# Reading a Nanobody Interface, One Replacement at a Time

The target is an anti-sigma factor antagonist from Prauserella, possibly one domain of a longer protein. Proteins of this family help bacteria control transcription by countering anti-sigma factors.

Target sequence: MTLAAGDDGCVLATVVGELDAATAPALDAEIRALPAGETTALVLDLTRVGFCAAAGISTLLDLLEHTNSMGASLALVADSTPVIRPLELLGLADRFTMFPSRSAALASLGTAPAGS

The site combines several surfaces. Target residues T97, M98 and F99 form a strand edge, with F96 and P100 in the loops beside it. Helices supply I84, A93, D94 and R95, while D79 and P113 lie in loops. The patch is therefore greasy in the middle, with charges of both signs around it.

The binder is a nanobody, a single antibody domain that makes contact through its loops (CDR1, CDR2 and CDR3) and some framework residues. Both chains are numbered sequentially, not by an antibody scheme.

Starting design: QVQLVESGGGLVQAGGSLRLSCAASGSISGVLSVGWYRQAPGKQRELVATIRSDGIINYADSVKGRFTISRDNAKNTVYLQMNSLKPEDTAVYYCRHLLREGRYNLPYWGQGTQVTVSS

Structure prediction before any mutation:
Amino acid sequence: MTLAAGDDGCVLATVVGELDAATAPALDAEIRALPAGETTALVLDLTRVGFCAAAGISTLLDLLEHTNSMGASLALVADSTPVIRPLELLGLADRFTMFPSRSAALASLGTAPAGS
Amino acid sequence: QVQLVESGGGLVQAGGSLRLSCAASGSISGVLSVGWYRQAPGKQRELVATIRSDGIINYADSVKGRFTISRDNAKNTVYLQMNSLKPEDTAVYYCRHLLREGRYNLPYWGQGTQVTVSS
């Protein structure tokens, strides 16, 4: 897992490998350490996640609640069955903003309303 | 393509009320949630209220008890009733719809409507 902070309040977190009980706590801790007054958006790039366990799903829900409480947007970048499928099976996929690519997510979050 | 048009903003004295409307048109099948966000000058855009497609409603703590979100599915319109307005509610209010598009859930935003609350 790697974390890269943008300069406009948008934070990009890249998760590689597994999102489970062993890896999710570090992600959670890093996200909760972000300055609420300066963070406008969190983009979680999960396209390189090969496995997402129940602990990973729970962490995603907790992070959604946390970003909402701090007034920030949360978006997932997910194009893989290992993340989308478990969310769908649990009836939770609909709770998340989901983009096919980090560039699409950043374009959406870095601008005002979509469209012209 | 979905289009969202907000209305109902304006200038109001503290303690007053406004009702915002957001009419959706175009390709609106697959709506997962509808909601309102706001952005005050020099501040981040923040969540105000949402209604999920399963009927669950969420409010930011700062507006609970004062604001009420509702929807009229027949008119594809979402409302935000704002009561007991305070100067800190001054912001541009944006309507947002989250739509399922294939495997992705994409946000669509309106143009925003200004709400100004004078003391």
């Amino acid at each position: 897992m790697t974390l890269a902070a943008g300069d406009d309040g948008c934070v990009l977190a890249t998760v590689v490998g597994e999102l489970d009980a062993a890896t999710a706590p570090a992600l959670d801790a890093e996200i909760r350490a972000l300055p609420a007054g300066e963070t406008t958006a969190l983009v979680l790039d999960l396209t390189r996640v090969g496995f997402c366990a129940a602990a990973g799903i729970s962490t995603l829900l907790d992070l959604l609640e946390h970003t909402n409480s701090m007034g920030a947007s949360l978006a997932l970048v997910a194009d893989s069955t290992p993340v989308i499928r478990p969310l769908e099976l649990l009836g939770l996929a609909d709770r998340f903003t989901m983009f096919p690519s980090r560039s699409a997510a950043l374009a959406s979050l870095g601008t005002a309303p979509a469209g012209s | 393509q979905v289009q969202l048009v907000e209305s109902g903003g304006g200038l109001v004295q503290a303690g007053g009320s406004l009702r915002l409307s957001c009419a959706a048109s175009g390709s609106i099948s697959g709506v997962l949630s509808v909601g309102w966000y706001r952005q005050a000058p020099g501040k981040q855009r923040e969540l105000v209220a949402t209604i999920r497609s399963d009927g669950i409603i969420n409010y930011a703590d700062s507006v609970k008890g004062r604001f009420t979100i509702s929807r009229d599915n027949a008119k594809n319109t979402v409302y935000l009733q704002m009561n007991s307005l305070k100067p800190e509610d001054t912001a541009v209010y944006y309507c947002r719809h989250l739509l399922r598009e294939g495997r992705y859930n994409l946000p669509y935003w309106g143009q925003g409507t200004q709400v100004t609350v004078s003391s």

In this design, binder residues Y104, N105, L106 and P107 of CDR3 line the target's strand, and binder R100 forms a salt bridge with target D94. All structures and outcomes here are computed; no assay has tested them. Each variant is compared with the parent, the best design so far, which at first is the starting design.

## 1. D54→S/L99→I

What happens when two binder residues that touch nothing on the target are exchanged? D54 lies in CDR2 and L99 in CDR3, and neither has a steady target contact in the parent.

The variant scores below the parent, which stays in place. The model offers no dependable placement for either new side chain, so the contacts do not explain the drop, and the two replacements cannot be told apart.

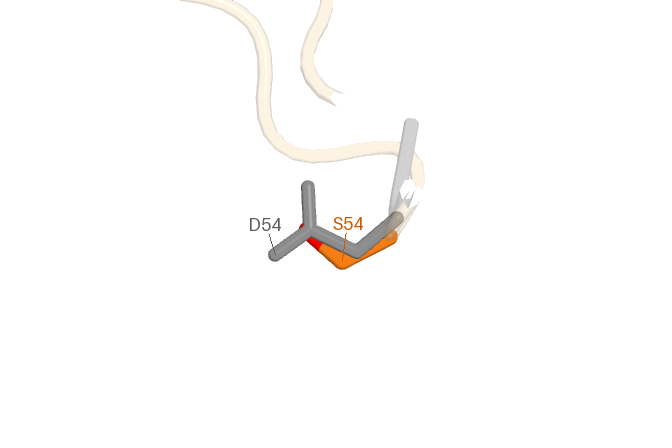
Close-up of D54→S, with the old side chain in gray and the new one in orange; target residues would be blue, but none is close enough to be drawn. Each close-up shows one of several predicted models, with close polar atoms joined by dashes; the text counts only contacts that most of the models share.

## 2. R52→K/L98→Y

Can CDR2 keep its positive charge in a different shape while CDR3 takes on an aromatic ring? Binder R52 lies against target R95, an uneasy pairing of like charges. Binder L98 rests on target T97.

Predicted affinity falls far below the parent's, and the parent is kept. The new interface is not modelled reliably. One plausible reason is that lysine leaves the like charges facing each other while tyrosine is bulkier than the leucine it replaces, but the shares of the two cannot be separated.

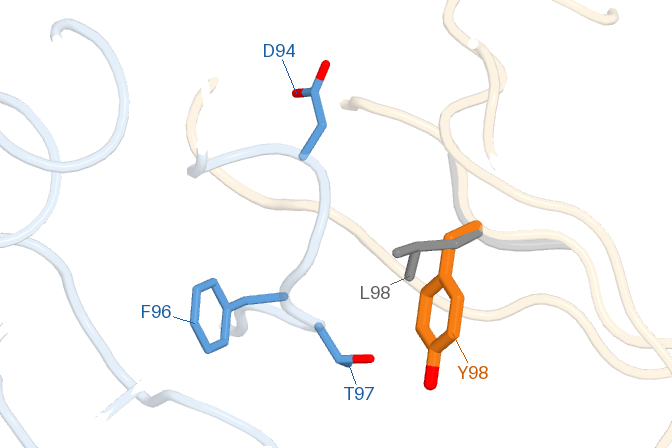
Close-up of L98→Y, laid onto the earlier design's pose, with target residues D94, F96 and T97.

## 3. Y104→R

Would a positive charge serve at the center of CDR3? In the parent, binder Y104 hydrogen-bonds to target D79 and covers target M98, F99 and P100.

This variant is predicted to bind more weakly, so Y104 stays. Its pose is too uncertain for new contacts to be read. Arginine could in principle attract D79, but it has no aromatic ring to lay over the greasy strand, which may be what costs it.

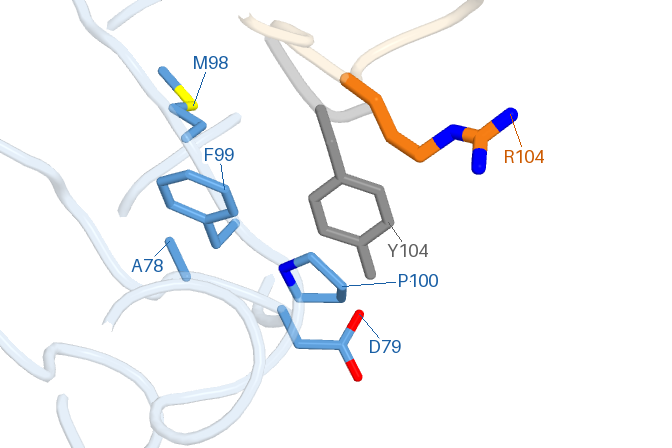
Close-up of Y104→R, laid onto the earlier design's pose, with target residues A78, D79, M98, F99 and P100.

## 4. N105→I/L106→M

How much does the strand contact depend on a polar side chain at position 105? Binder N105 hydrogen-bonds through its side chain to the backbone of target A93 and F96, and through its own backbone to target M98. Its neighbor L106 sits against target F99.

By the score, the variant is inferior, and the parent carries on. No trustworthy pose emerges. Isoleucine cannot make the side-chain hydrogen bonds of asparagine, a likely part of the loss, though L106→M may contribute.

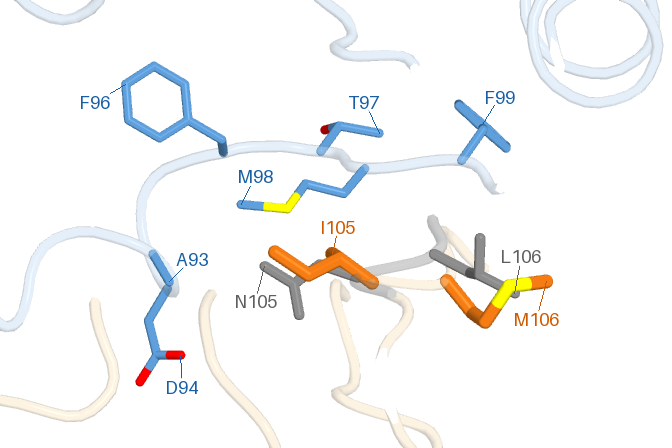
Close-up of N105→I/L106→M, laid onto the earlier design's pose, with target residues A93, D94, F96, T97, M98 and F99.

## 5. Y104→M

If position 104 needs grease, will a flexible, unbranched side chain do? The parent still has Y104, with its hydrogen bond to target D79 and its cover over target M98, F99 and P100.

Methionine here is computed to be unfavorable, and the parent is unchanged. The predicted contacts are again unreliable. Methionine is hydrophobic but not aromatic, so the ring itself probably matters.

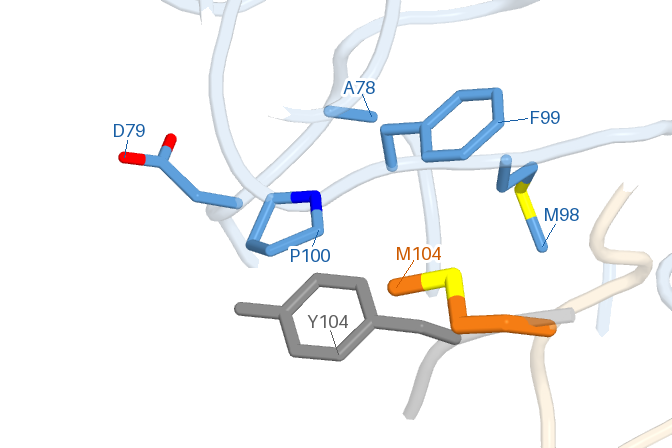
Close-up of Y104→M, with target residues A78, D79, M98, F99 and P100.

## 6. N105→R/L106→N

What if position 105 stays polar but becomes long and charged, while position 106 turns polar? As before, the parent's N105 bonds to the backbone of target A93, F96 and M98, and its L106 covers target F99.

The variant scores far below the parent, which remains. Nothing certain can be said about where the new side chains lie. Asparagine at 106 gives up hydrophobic cover next to F99, a reasonable suspect, but the bulk and charge of R105 arrive in the same step.

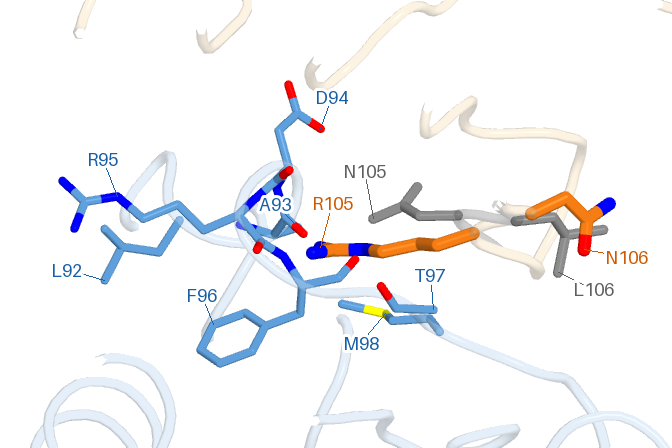
Close-up of N105→R/L106→N, laid onto the earlier design's pose, with target residues L92, A93, D94, R95, F96, T97 and M98.

## 7. L32→K

Target D94 is acidic, so does a basic residue facing it help? Binder L32, in CDR1, lies against D94 in the parent.

The score hardly moves, and L32 is retained. K32 does form a salt bridge with D94, and binder R100 picks up another with target E88. Since R100 already pairs with D94 in the parent, a second positive charge there may add little.

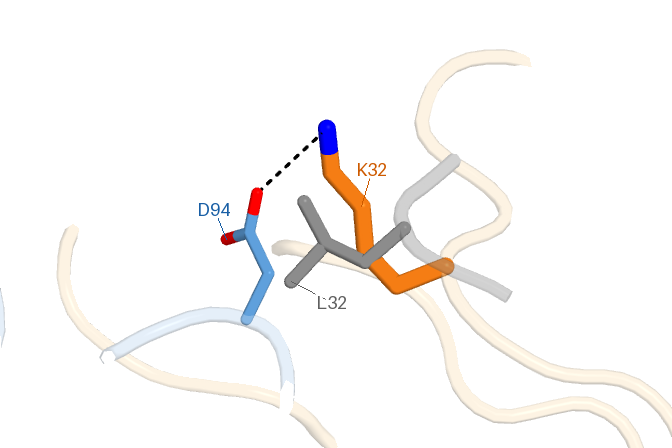
Close-up of L32→K, with target residue D94.

## 8. S33→N/R103→K

What does a larger polar residue in CDR1 do alongside a swap of one basic residue for another in CDR3? Binder S33 has no steady target contact, while binder R103 rests on target I84.

Predicted affinity rises, and the variant becomes the parent, carrying N33 and K103. K103 now forms a salt bridge with target D79 and touches target S80, and binder Q44 gains a hydrogen bond to the backbone of target E38. N33 still makes no steady contact. The new salt bridge is a likely source of the gain, although the pair was tested only together.

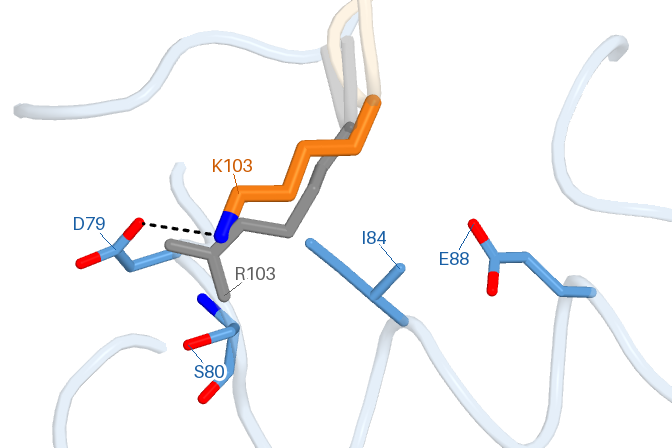
Close-up of R103→K, with target residues D79, S80, I84 and E88.

## 9. L98→V/Y104→H/N105→L

Can three neighboring CDR3 positions change at once? In the original interface, binder L98 meets target T97, Y104 covers target M98, F99 and P100, and N105 bonds to the target backbone.

The variant is far inferior by the score, and the parent holds its place. Its interface cannot be modelled with confidence. Leucine at 105 lacks asparagine's hydrogen-bonding group, which may weigh heavily, but three simultaneous replacements leave the blame undivided.

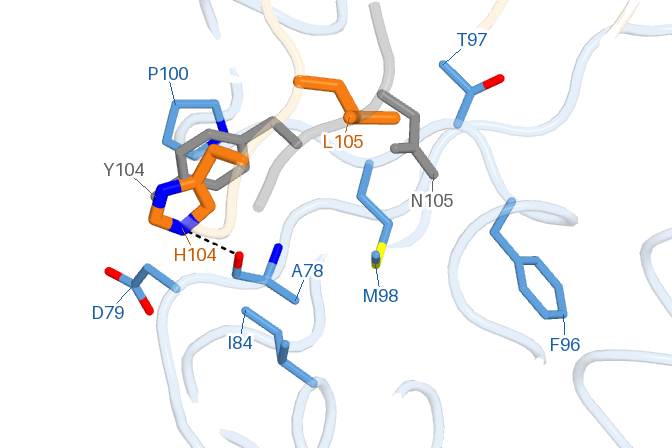
Close-up of Y104→H/N105→L, with target residues A78, D79, I84, F96, T97, M98 and P100.

## 10. L32→A

What does trimming the side chain beside target D94 do? Binder L32 still lies against that residue.

The variant is predicted to bind more tightly than the parent and replaces it, so A32 is carried forward. A32 keeps touching D94, and binder S53 gains a hydrogen bond to the same residue. Some framework contacts disappear: Q44 with target T40 and the backbone of E38, and L47 with target G71. The smaller side chain may make room for S53 to reach D94.

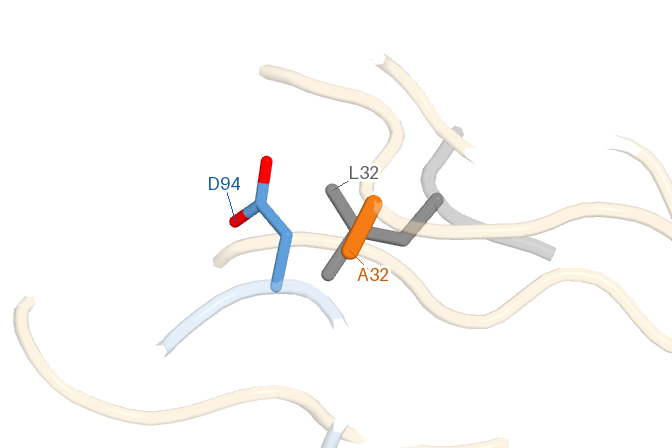
Close-up of L32→A, with target residue D94.

## 11. V34→M

Does a residue that never meets the target still matter? Binder V34 belongs to CDR1 but has no steady target contact.

The replacement is computed to be unfavorable, and V34 is kept. M34 makes no steady contact either, so the interface does not account for the result. An effect within the binder itself is possible, but nothing here shows it.

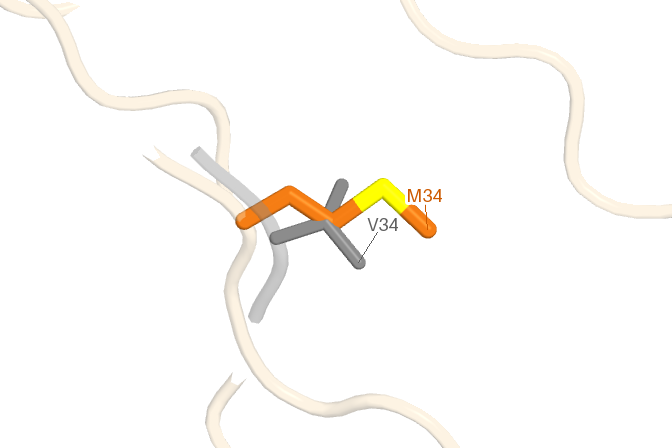
Close-up of V34→M; no target residue is close enough to be drawn.

## 12. R52→L/K103→R

What if CDR2 loses its positive charge while position 103 returns to arginine? Binder R52 sits against target R95, like charge to like, and binder K103 now rests on target I84.

This variant scores above the parent and takes over, with L52 and R103 carried forward. L52 still covers R95, now without a charge of its own. R103 rests on I84 and forms a salt bridge with target E88, while binder N33 gains a side-chain hydrogen bond to the backbone of target D94. Relief from the like-charge pairing is a plausible contributor, though it is not isolated from the change at 103.

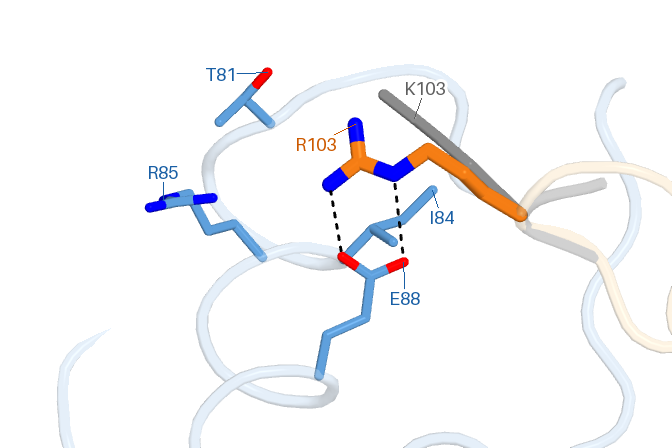
Close-up of K103→R, with target residues T81, I84, R85 and E88.

## 13. L99→I

L99→I has appeared before, together with D54→S; what does it do alone, on the present parent? Binder L99 has no steady contact with the target.

The score is about level with the parent's, and L99 remains. I99 also stays clear of the target, and binder Q44 merely shifts a hydrogen bond from the backbone of target T39 to that of M70. The two side chains are similar in size and equally greasy, which fits the near tie.

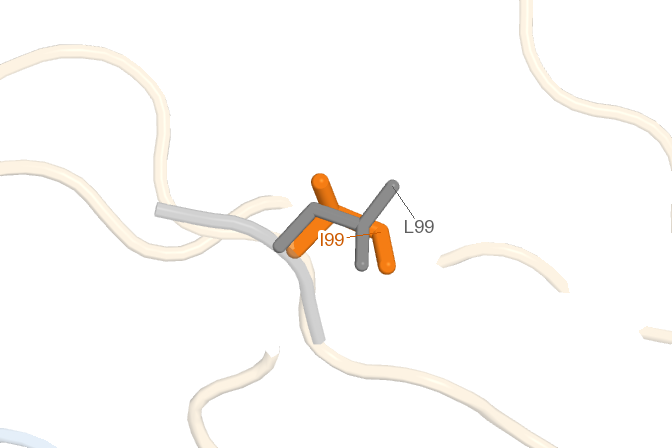
Close-up of L99→I; no target residue is close enough to be drawn.

## 14. I56→S/N58→D/Y104→W

Can a larger aromatic ring serve at position 104 while two CDR2 residues become a small polar one and an acidic one? Binder I56 and N58 have no steady target contacts. Y104 touches target I84, M98, F99 and P100 in this parent.

The variant is superior by the score and becomes the parent, with S56, D58 and W104 all carried forward. W104 covers M98, F99 and P100 and hydrogen-bonds to the backbone of target A78. S56 and D58 still touch nothing steadily. The broader ring of W104 is the likeliest contributor, but the CDR2 changes are not ruled out.

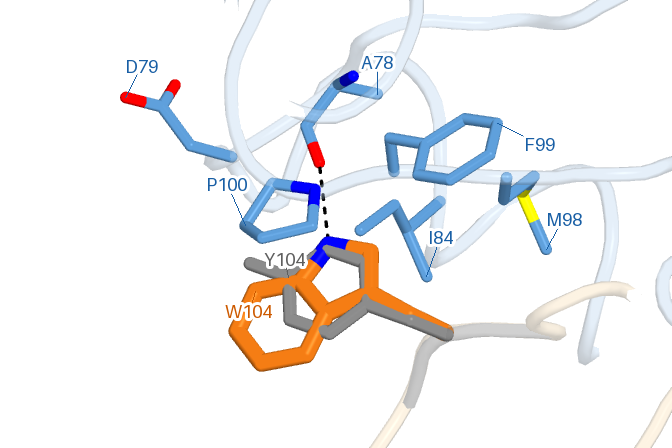
Close-up of Y104→W, with target residues A78, D79, I84, M98, F99 and P100.

## 15. A32→P

Alanine is small; is proline, also compact, interchangeable with it? Binder A32 touches target D94 in the parent.

Predicted affinity drops by a large margin, and A32 stays. P32 has no steady target contact, the hydrogen bond from binder S53 to D94 is gone, and N105 exchanges its bond to the backbone of target A93 for one to that of D94. Proline restricts the backbone, which may disturb the shape of CDR1.

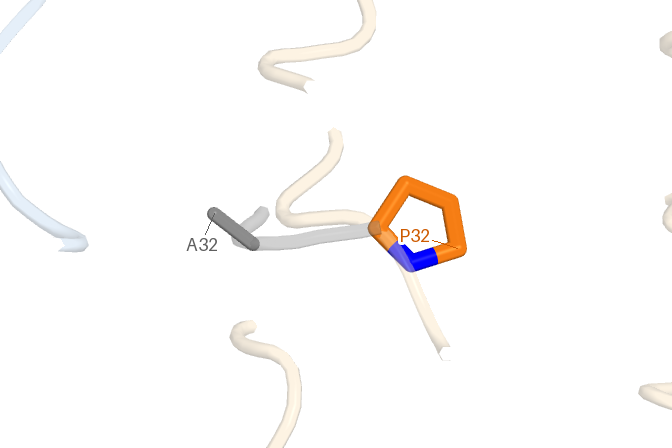
Close-up of A32→P, with the old binder laid onto the new pose; no target residue is close enough to be drawn.

## 16. P107→Y

Would an aromatic ring at the end of the CDR3 contact cover more of the strand? Binder P107 lies against target T97 and F99.

The variant is predicted to bind far more weakly, and the parent is untouched. The model gives no reliable view of Y107. Tyrosine is much bulkier than proline and lacks its rigidity, so it may not fit the same space.

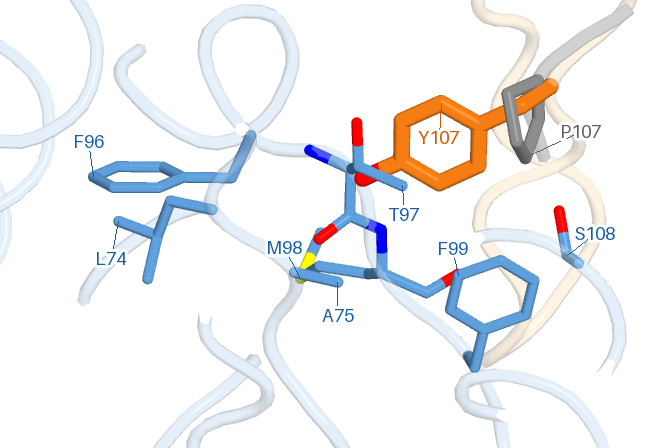
Close-up of P107→Y, laid onto the earlier design's pose, with target residues L74, A75, F96, T97, M98, F99 and S108.

## 17. A32→L/R100→Y

What if both binder residues facing target D94 change together? A32 touches D94, and R100 holds it in a salt bridge.

The outcome is far below the parent, which continues. Neither new side chain is placed with confidence. Tyrosine cannot replace arginine's positive charge, a probable cause, although the return of leucine at 32 may also count.

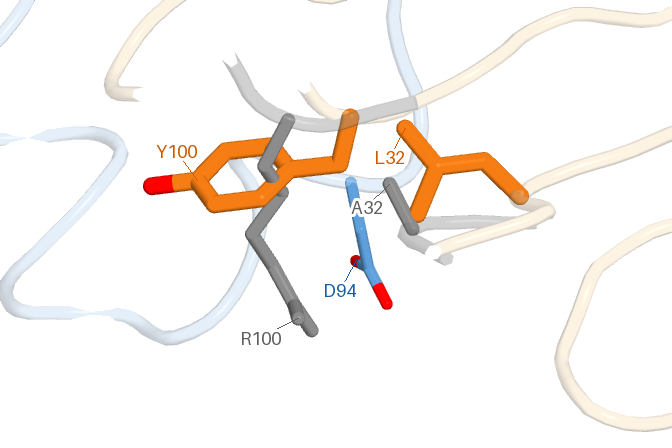
Close-up of A32→L/R100→Y, with target residue D94.

## 18. L98→F/W104→Y

Can aromatic bulk be moved from position 104 to position 98? Binder L98 rests on target T97. W104 covers target M98, F99 and P100 and bonds to the backbone of target A78.

By the score the variant is much inferior, and both parent residues stay. The new contacts cannot be trusted. Phenylalanine is larger than leucine and may crowd the spot near T97, but the smaller ring at 104 could share the blame.

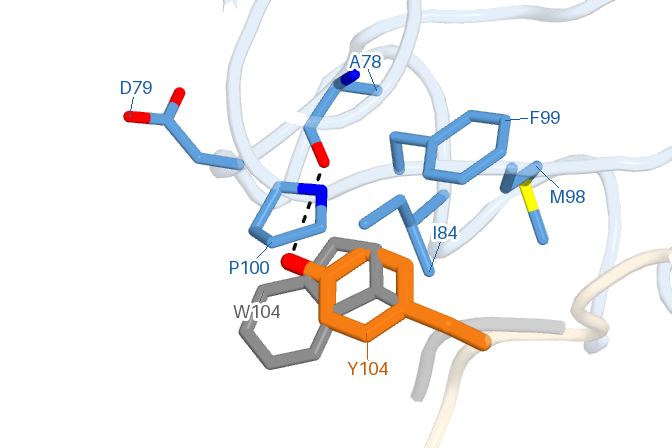
Close-up of W104→Y, with target residues A78, D79, I84, M98, F99 and P100.

## 19. P107→Q

Does a flexible polar side chain suit position 107? Binder P107 still lies against target T97 and F99.

Glutamine here is computed to be strongly unfavorable, and P107 is kept. The pose of Q107 is not dependable. Like tyrosine, glutamine lacks proline's rigid ring, a loss the two variants share.

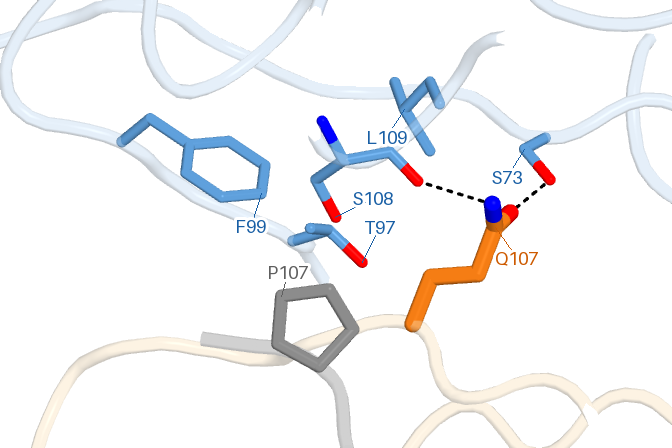
Close-up of P107→Q, with target residues S73, T97, F99, S108 and L109.

## The best design

The best design overall is the variant that introduced W104. It differs from the starting design by L32→A, S33→N, R52→L, I56→S, N58→D and Y104→W, while position 103 is arginine again. It scores far above the start, and its predicted interface is a confident one.

Final design: QVQLVESGGGLVQAGGSLRLSCAASGSISGVANVGWYRQAPGKQRELVATILSDGSIDYADSVKGRFTISRDNAKNTVYLQMNSLKPEDTAVYYCRHLLREGRWNLPYWGQGTQVTVSS

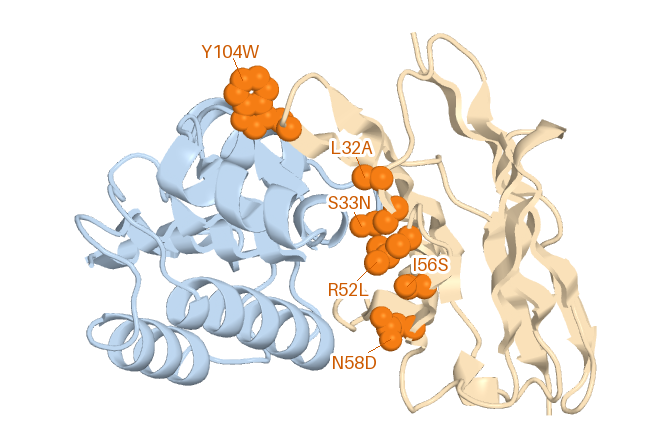
The whole final complex, with the target in pale blue, the binder in pale orange and the side chains that differ from the start as orange spheres.

## What this target wants from a binder

The predictions favor a CDR3 that lies along the target's T97–F99 strand. Position 104 wants an aromatic side chain over M98, F99 and P100: arginine and methionine each lower the score alone, and tryptophan appears in the best design, though it arrived with two other changes. Position 107 wants proline, since tyrosine and glutamine each cost a great deal on their own.

Asparagine at 105, leucine at 106 and leucine at 98 also look worth keeping. Every variant that alters them scores lower, but always with other changes alongside, so their separate weights are unknown.

Around target D94, the predictions favor a small residue at 32. Alanine beats leucine, lysine only matches leucine, and proline is far worse than alanine. Arginine at 100 supplies the matching charge, though its one replacement was tested together with another. At 52, an uncharged, greasy residue against target R95 seems preferable to a positive one, again with shared credit. At 103, either basic residue can work, reaching target D79 or E88.

What to avoid, then, is like charge beside R95, loss of the ring at 104 and any softening of P107. V34 adds a caution: a residue without target contacts can still matter to the score.